# Substitutions in a minibinder against an Aquabacterium response regulator

The target is a response regulator from Aquabacterium.

Target sequence: MSKHVLIIEDSGSFRMVVKVALERAGYEIIEAASADEACTLLDGRTIHVIVCDVNMPGMNGLDFVRHLRTTNYKFTPVVMLTTDSQIERKAEAADMGVRVWITKPFQPTYLIEAISKLCPL

Starting binder: PEEDFVYDETPEERRITQEVMQIFLRAIDRAERALGGNPELLRIFADRLFEAFERELAEQLEAARQ

Modelled complex:
């Protein structure tokens, strides 16, 4: 049974990095370039884990997770990506059940390890 | 049980990761500009670039760790 990962990242090149890394590890990838696009993808399709950038234009990643928790995907695990350690944002994410927080740039193996713990193949 | 993932990286290892990743991201960006009209070919090139990125990163991290 394949496992589906939704990637929400506005940088096209960085999103490609994440996609290639996870596909090589055996995951199926759903992409969104913005939180708004990601919301349209919450349509009943299978999503086992979400990788979401915190800092995005428009709706930020924390606003997206808050919305996610009101949908049929309210229990879907989320990995947050950020450019620095932000204690206030980390506490806010934890209140919404986000427990994985990765600072960019990161070694691809670290992301794969985090995803495999949340969504084993 | 979920806990924050903590990654043991020295400042040197983080610097190396940032430098190697930037080279790879620039290469991906160039590939997108050249091949954006052909997603299948772009993906093949991106896969090849990713292999080179991983190899270079592993080599530089190993050298830094002795």
């Amino acid at each position: 049974m394949s496992k589906h990962v939704l990637i929400i990242e506005d940088s096209g090149s960085f999103r490609m990095v994440v996609k290639v890394a996870l596909e090589r590890a055996g995951y199926e990838i759903i992409e969104a370039a913005s939180a708004d696009e990601a919301c349209t993808l919450l349509d009943g399709r299978t999503i086992h884990v979400i990788v979401c950038d915190v800092n995005m234009p428009g709706m930020n990643g924390l606003d997206f997770v808050r919305h996610l928790r009101t949908t049929n995907y309210k229990f879907t695990p989320v990995v947050m990506l950020t450019t620095d350690s932000q204690i206030e944002r980390k506490a806010e994410a934890a209140d919404m059940g986000v427990r994985v927080w990765i600072t960019k740039p990161f070694q691809p193996t670290y992301l794969i390890e985090a995803i495999s713990k949340l969504c084993p193949l | 049980p979920e806990e924050d993932f903590v990654y043991d990286e020295t400042p040197e290892e983080r610097r190396i990761t940032q430098e190697v990743m930037q080279i790879f991201l620039r290469a991906i960006d160039r590939a997108e500009r050249a091949l954006g009209g052909n997603p299948e070919l772009l993906r093949i090139f991106a896969d090849r670039l990713f292999e080179a990125f991983e190899r270079e990163l592993a080599e530089q991290l190993e050298a830094a760790r002795q």

Every structure and outcome here is a computed prediction, not a measurement.

## Y7F+R43K

Problem: Does Y7F+R43K bind more tightly or more loosely than the starting design?

Solution: Neither; predicted binding is similar, so the start remains the running best. Binder Phe7 rests on target Tyr110 as tyrosine does. Lys43 loses arginine's contact with target Val20 but keeps the salt bridge to Glu23.

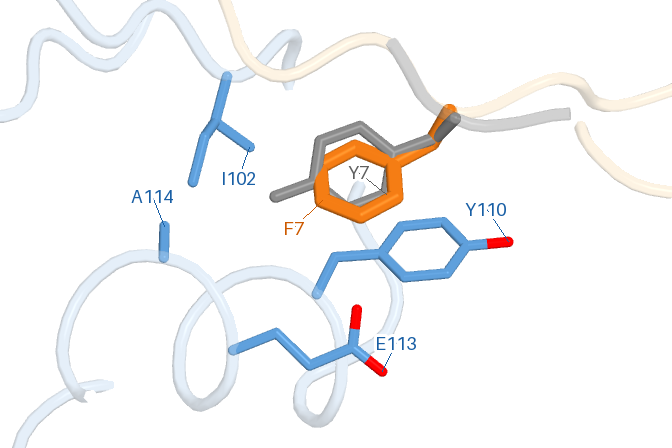
Y7F, old side chain gray and new orange, with target Ile102, Tyr110, Glu113 and Ala114 in blue. These views use one predicted model apiece and draw its polar contacts as dashes; only those that persist from model to model count as bonds in the text.

## L25I+D29M

Problem: Is L25I+D29M better, worse or the same as the running best?

Solution: Far worse, by prediction. In the binder's first helix, Leu25 packs against target Ser13 and Phe14, whereas isoleucine only grazes Ser13 and Val17. Position 29 has little contact to lose, so isoleucine's different branching is the likelier cause.

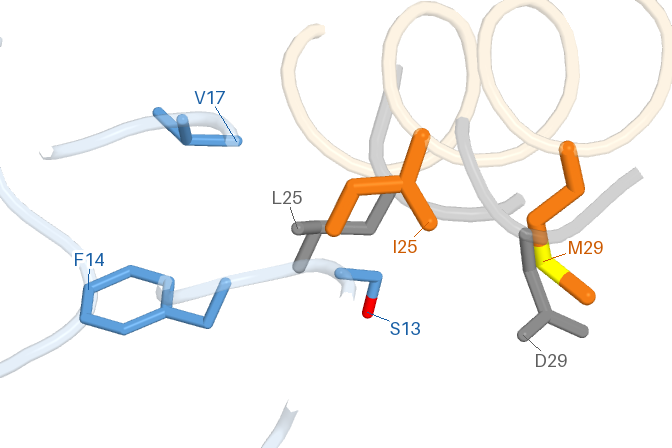
L25I+D29M with target Ser13, Phe14 and Val17.

## E2S+T17R

Problem: If the running best acquires E2S+T17R, which way does binding move?

Solution: Sharply downward, in the model, which cannot place this binder reliably. Binder Thr17 normally sits against target Pro105 and Phe106, while Glu2 is peripheral. Arginine may be too bulky, but no dependable contacts confirm this.

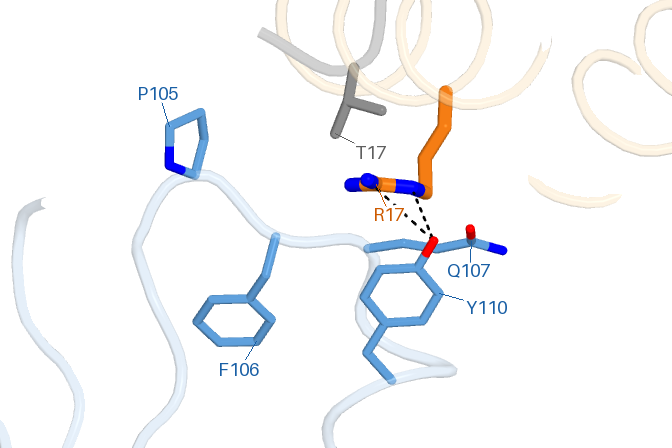
T17R with target Pro105, Phe106, Gln107 and Tyr110.

## E32Q

Problem: Does E32Q tighten or loosen binding?

Solution: It tightens predicted binding and becomes the running best. In the first helix, Glu32 only brushes target Gly12, Ser13 and Met16. Glutamine hydrogen-bonds to the Gly12 backbone, plausibly because its amide can donate a hydrogen bond.

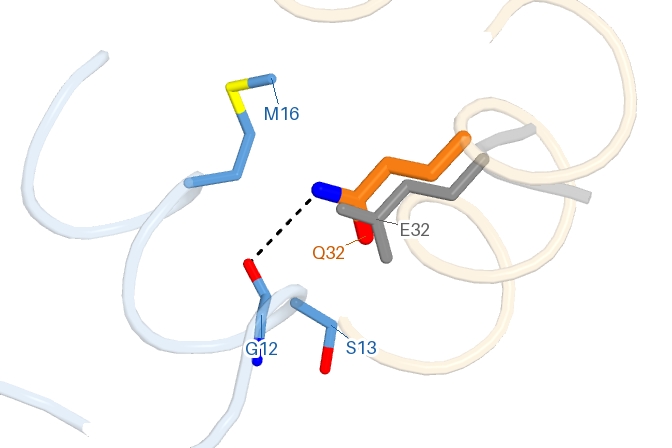
E32Q with target Gly12, Ser13 and Met16.

## D8S

Problem: Is D8S better, worse or the same?

Solution: About the same in the model, and not kept. Neither side chain at this binder loop position steadily touches the target.

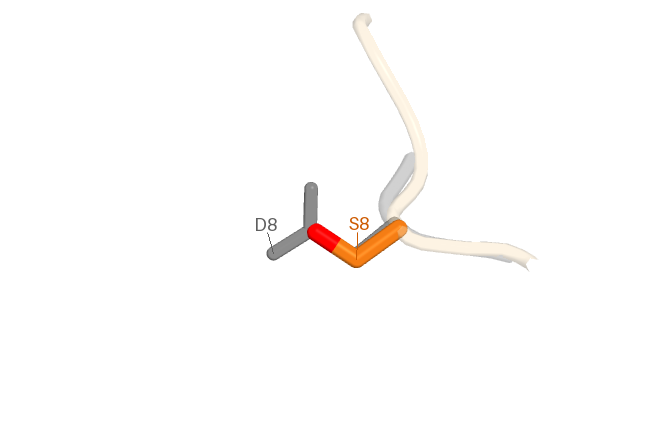
D8S, with no target residue near enough to draw.

## Y7R+E51T

Problem: Where would Y7R+E51T move binding?

Solution: Probably nowhere; the prediction stays flat. Binder Arg7 still lies against target Tyr110. Thr51 trades a salt bridge with target Arg24 for a hydrogen bond, while binder Glu54 takes up the bridge, perhaps compensating.

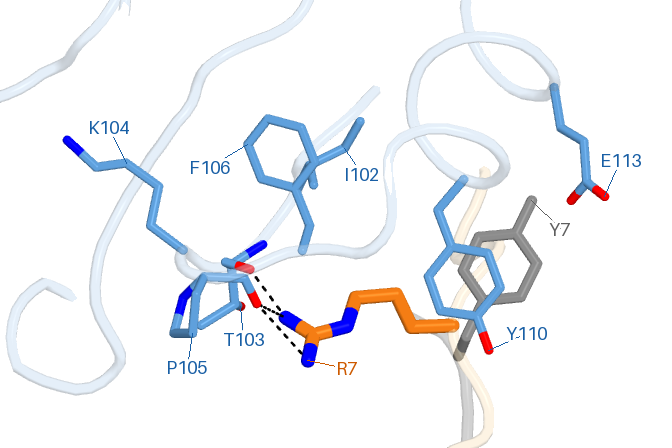
Y7R with target Ile102, Phe106, Tyr110 and Glu113 among the residues drawn.

## R43S+F50L

Problem: Does R43S+F50L bind more tightly or more loosely?

Solution: Far more loosely, as modelled. In the second helix, Ser43 gives up arginine's packing and its salt bridge to target Glu23. Leu50 retains target Val20, Ala21 and Arg24 but misses Pro108, which phenylalanine reaches. Either loss could be responsible.

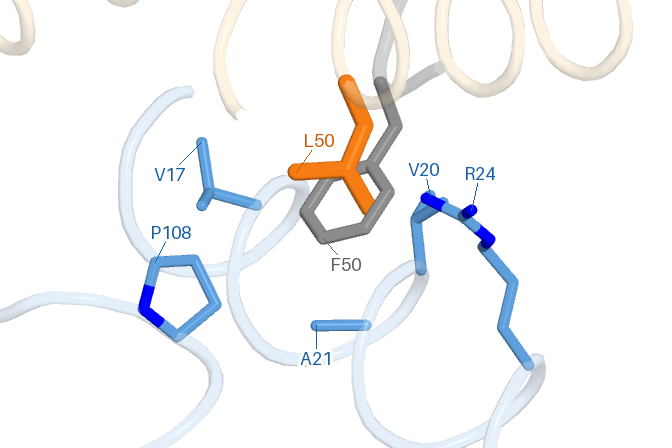
F50L with target Val17, Val20, Ala21, Arg24 and Pro108.

## E9R

Problem: Is E9R better, worse or the same as the running best?

Solution: Predicted to be about the same, and not kept. The binder loop loses Glu9's hydrogen bond to target Gln107 and its packing against Tyr110, suggesting both are dispensable here.

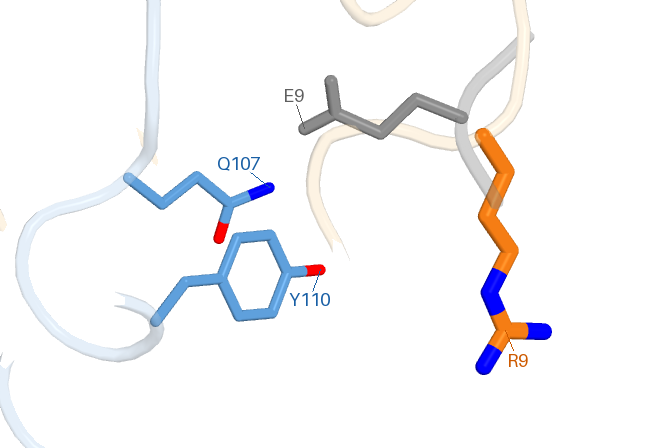
E9R with target Gln107 and Tyr110.

## F5Y+V6G

Problem: Which way would F5Y+V6G move binding?

Solution: Upward, by prediction, and both substitutions carry forward. Binder Tyr5 keeps target Val100 and Ala114, leaves Lys117, and adds Ile102, Tyr110 and Glu113. Its backbone pairs with target Trp101 and Thr103, while binder Glu3 pairs with target Arg99 and Trp101. Binder Tyr7 loses its packing. Position 6 has little contact either way, but flexible glycine may help the strand settle, so neither substitution earns sole credit.

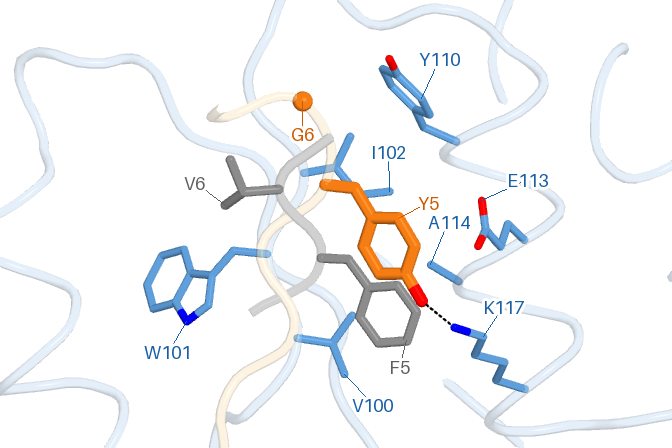
F5Y+V6G with target Val100, Trp101, Ile102, Tyr110, Glu113, Ala114 and Lys117.

## E54M+L57S

Problem: Does E54M+L57S tighten or loosen binding?

Solution: Neither, in the model, so the running best stands. In the second helix, Met54 gains packing against target Pro108, and Ser57 swaps packing for a hydrogen bond to target Gln107. Losses elsewhere, including binder Met21's contact with target Val17, may offset any gain.

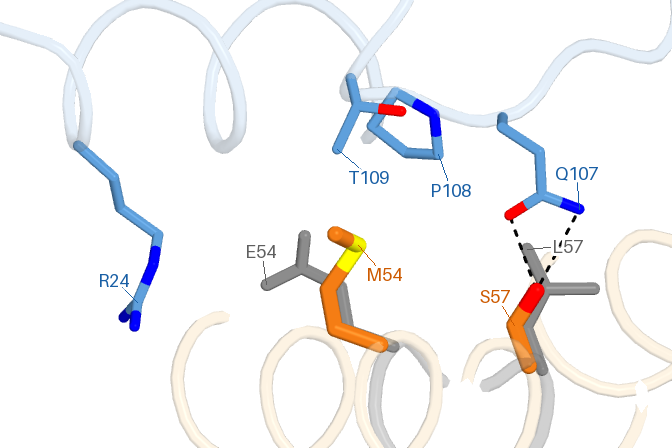
E54M+L57S with target Arg24, Gln107, Pro108 and Thr109.

## E2I+Q32F

Problem: Is E2I+Q32F better, worse or the same?

Solution: Worse, as predicted by the model. Binder Ile2 gains packing against target Lys90, Val98, Val100 and Trp101. Phe32 covers target Gly12, Ser13 and Met16 but cannot make glutamine's hydrogen bonds to the backbone. That loss may outweigh the added packing.

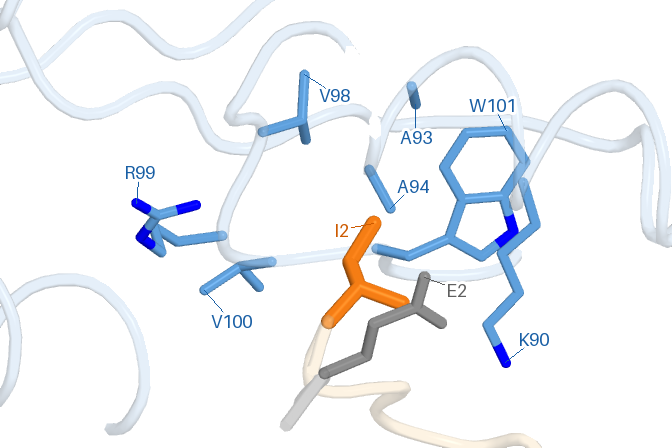
E2I with target residues including Lys90, Val98, Val100 and Trp101.

## T17Q+F53Y

Problem: If the running best acquires T17Q+F53Y, where does binding go?

Solution: Downward, the model expects. Binder position 17 shifts from target Pro105 and Phe106 to Gln107. Tyr53 keeps target Pro108 and adds a hydrogen bond to the Phe106 backbone. Lost packing or the cost of burying a hydroxyl could explain the drop.

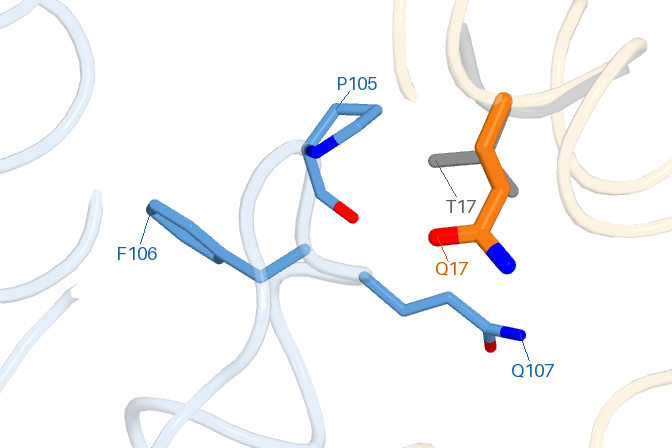
T17Q with target Pro105, Phe106 and Gln107.

## E3R+L61F

Problem: Does E3R+L61F bind more tightly or more loosely?

Solution: Neither; it is expected to bind about as well and is not kept. Arg3 replaces a salt bridge to target Lys117 with like charges side by side, yet its backbone pairing survives and may matter more. Phe61, like leucine, leans on target Gln107.

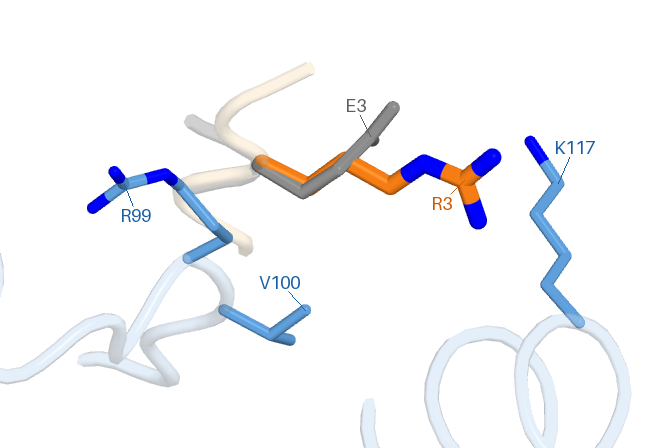
E3R with target Arg99, Val100 and Lys117.

## E3N+E9D

Problem: Is E3N+E9D better, worse or the same?

Solution: Better in the prediction, making a new running best. On the binder strand, Asn3 packs against target Val100 and hydrogen-bonds to Lys117, whose salt bridge passes to binder Glu2. The shorter Asp9 keeps target Tyr110 but releases Gln107. Their contributions cannot be separated.

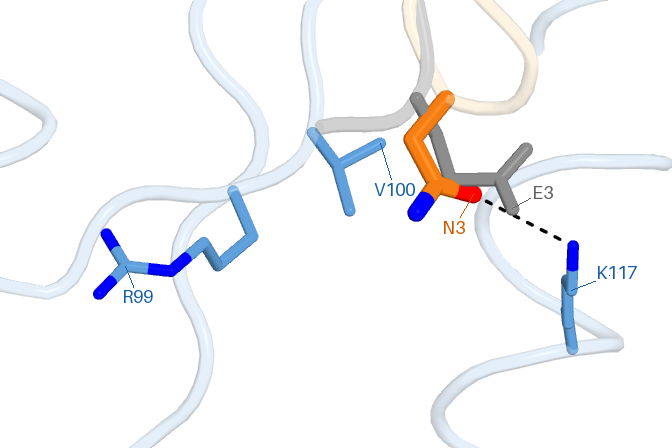
E3N with target Arg99, Val100 and Lys117.

## T17Q+E54M

Problem: Which way would T17Q+E54M move binding?

Solution: Predicted binding stays flat, and the running best stands. Gln17 loses target Phe106 and gains Gln107, this time retaining Pro105, while Met54 reaches target Pro108. Glutamine thus seems tolerable in this setting.

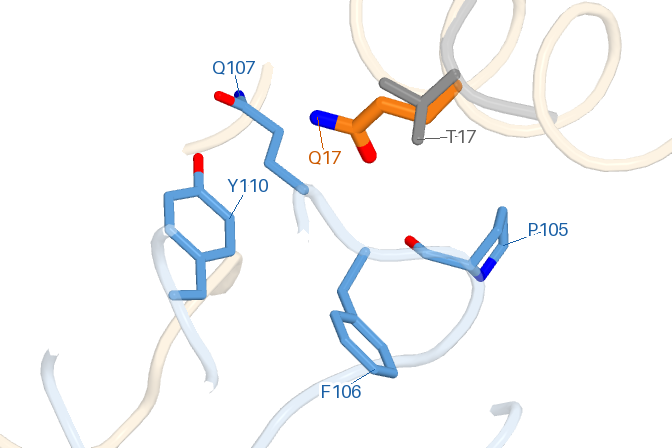
T17Q with target Pro105, Phe106, Gln107 and Tyr110.

## D4N+F24L

Problem: Does D4N+F24L tighten or loosen binding?

Solution: It tightens modelled binding, and both substitutions are kept. Asn4 turns a salt bridge with target Lys90 into a hydrogen bond. Leu24 touches target Val17 as phenylalanine does, and binder Arg43 regains target Val20. These small shifts do not clearly explain the gain.

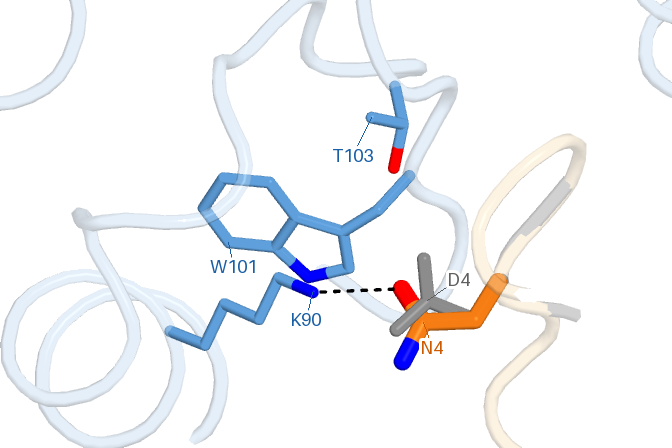
D4N with target Lys90, Trp101 and Thr103.

## L25A

Problem: Is L25A better, worse or the same?

Solution: Far worse, as computed. Alanine loses leucine's packing against target Ser13 and Phe14. Binder Ile28 also leaves target Ser13, and binder Gln32 loses its hydrogen bond. Leucine's bulk appears to seat this stretch of helix.

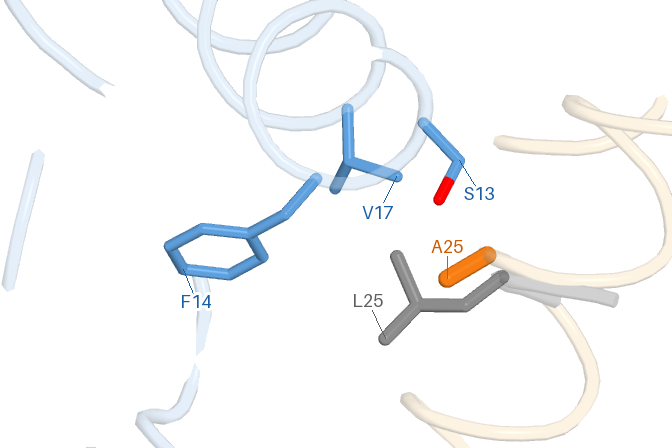
L25A with target Ser13, Phe14 and Val17.

## Q18A+N38R

Problem: Where would Q18A+N38R move binding?

Solution: Nowhere much, by prediction, so neither is kept. Ala18 still meets target Pro105, suggesting glutamine's amide is unnecessary, and binder loop position 38 makes no lasting contact either way.

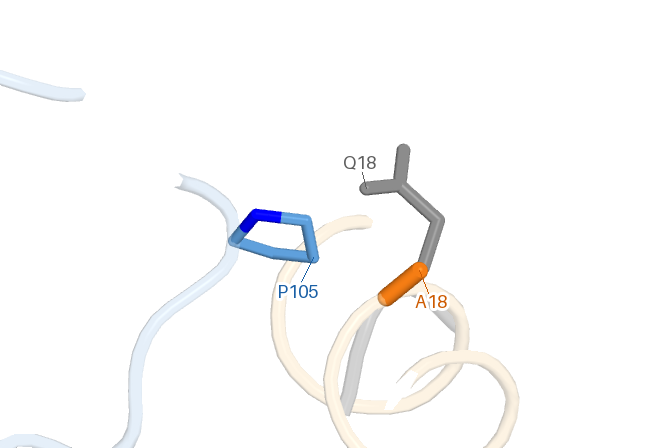
Q18A with target Pro105.

## What this target wants from a binder

The overall best design carries E3N+D4N+F5Y+V6G+E9D+F24L+E32Q. It is predicted to bind far better than the start, with a confidently modelled interface.

Final binder: PENNYGYDDTPEERRITQEVMQILLRAIDRAQRALGGNPELLRIFADRLFEAFERELAEQLEAARQ

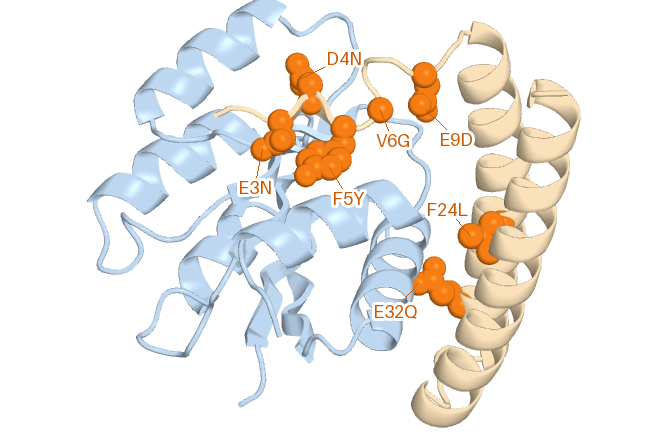
The final complex, target pale blue and binder pale orange, with side chains that differ from the start as orange spheres.

The predictions favor hydrophobic side chains along the target helix from Ser13 to Ala21, supplied by binder Met21, Leu24, Leu25, Ile28 and Phe50. Leu25 has the clearest support. Around this patch, they favor binder Gln32 for its hydrogen bond to the target backbone, and probably a positive residue at 43 facing target Glu23.

They also favor a binder strand paired with target Arg99, Trp101 and Thr103, best served here by Asn3, Asn4 and Tyr5 followed by Gly6, though these all arrive in double substitutions. Binder positions 7, 8, 9, 18, 38, 51 and 61 appear tolerant.

The predictions argue against alanine or isoleucine at binder position 25 and, less certainly because each has a partner substitution, against Arg17, Phe32, Tyr53, or shrinking Arg43 and Phe50 together.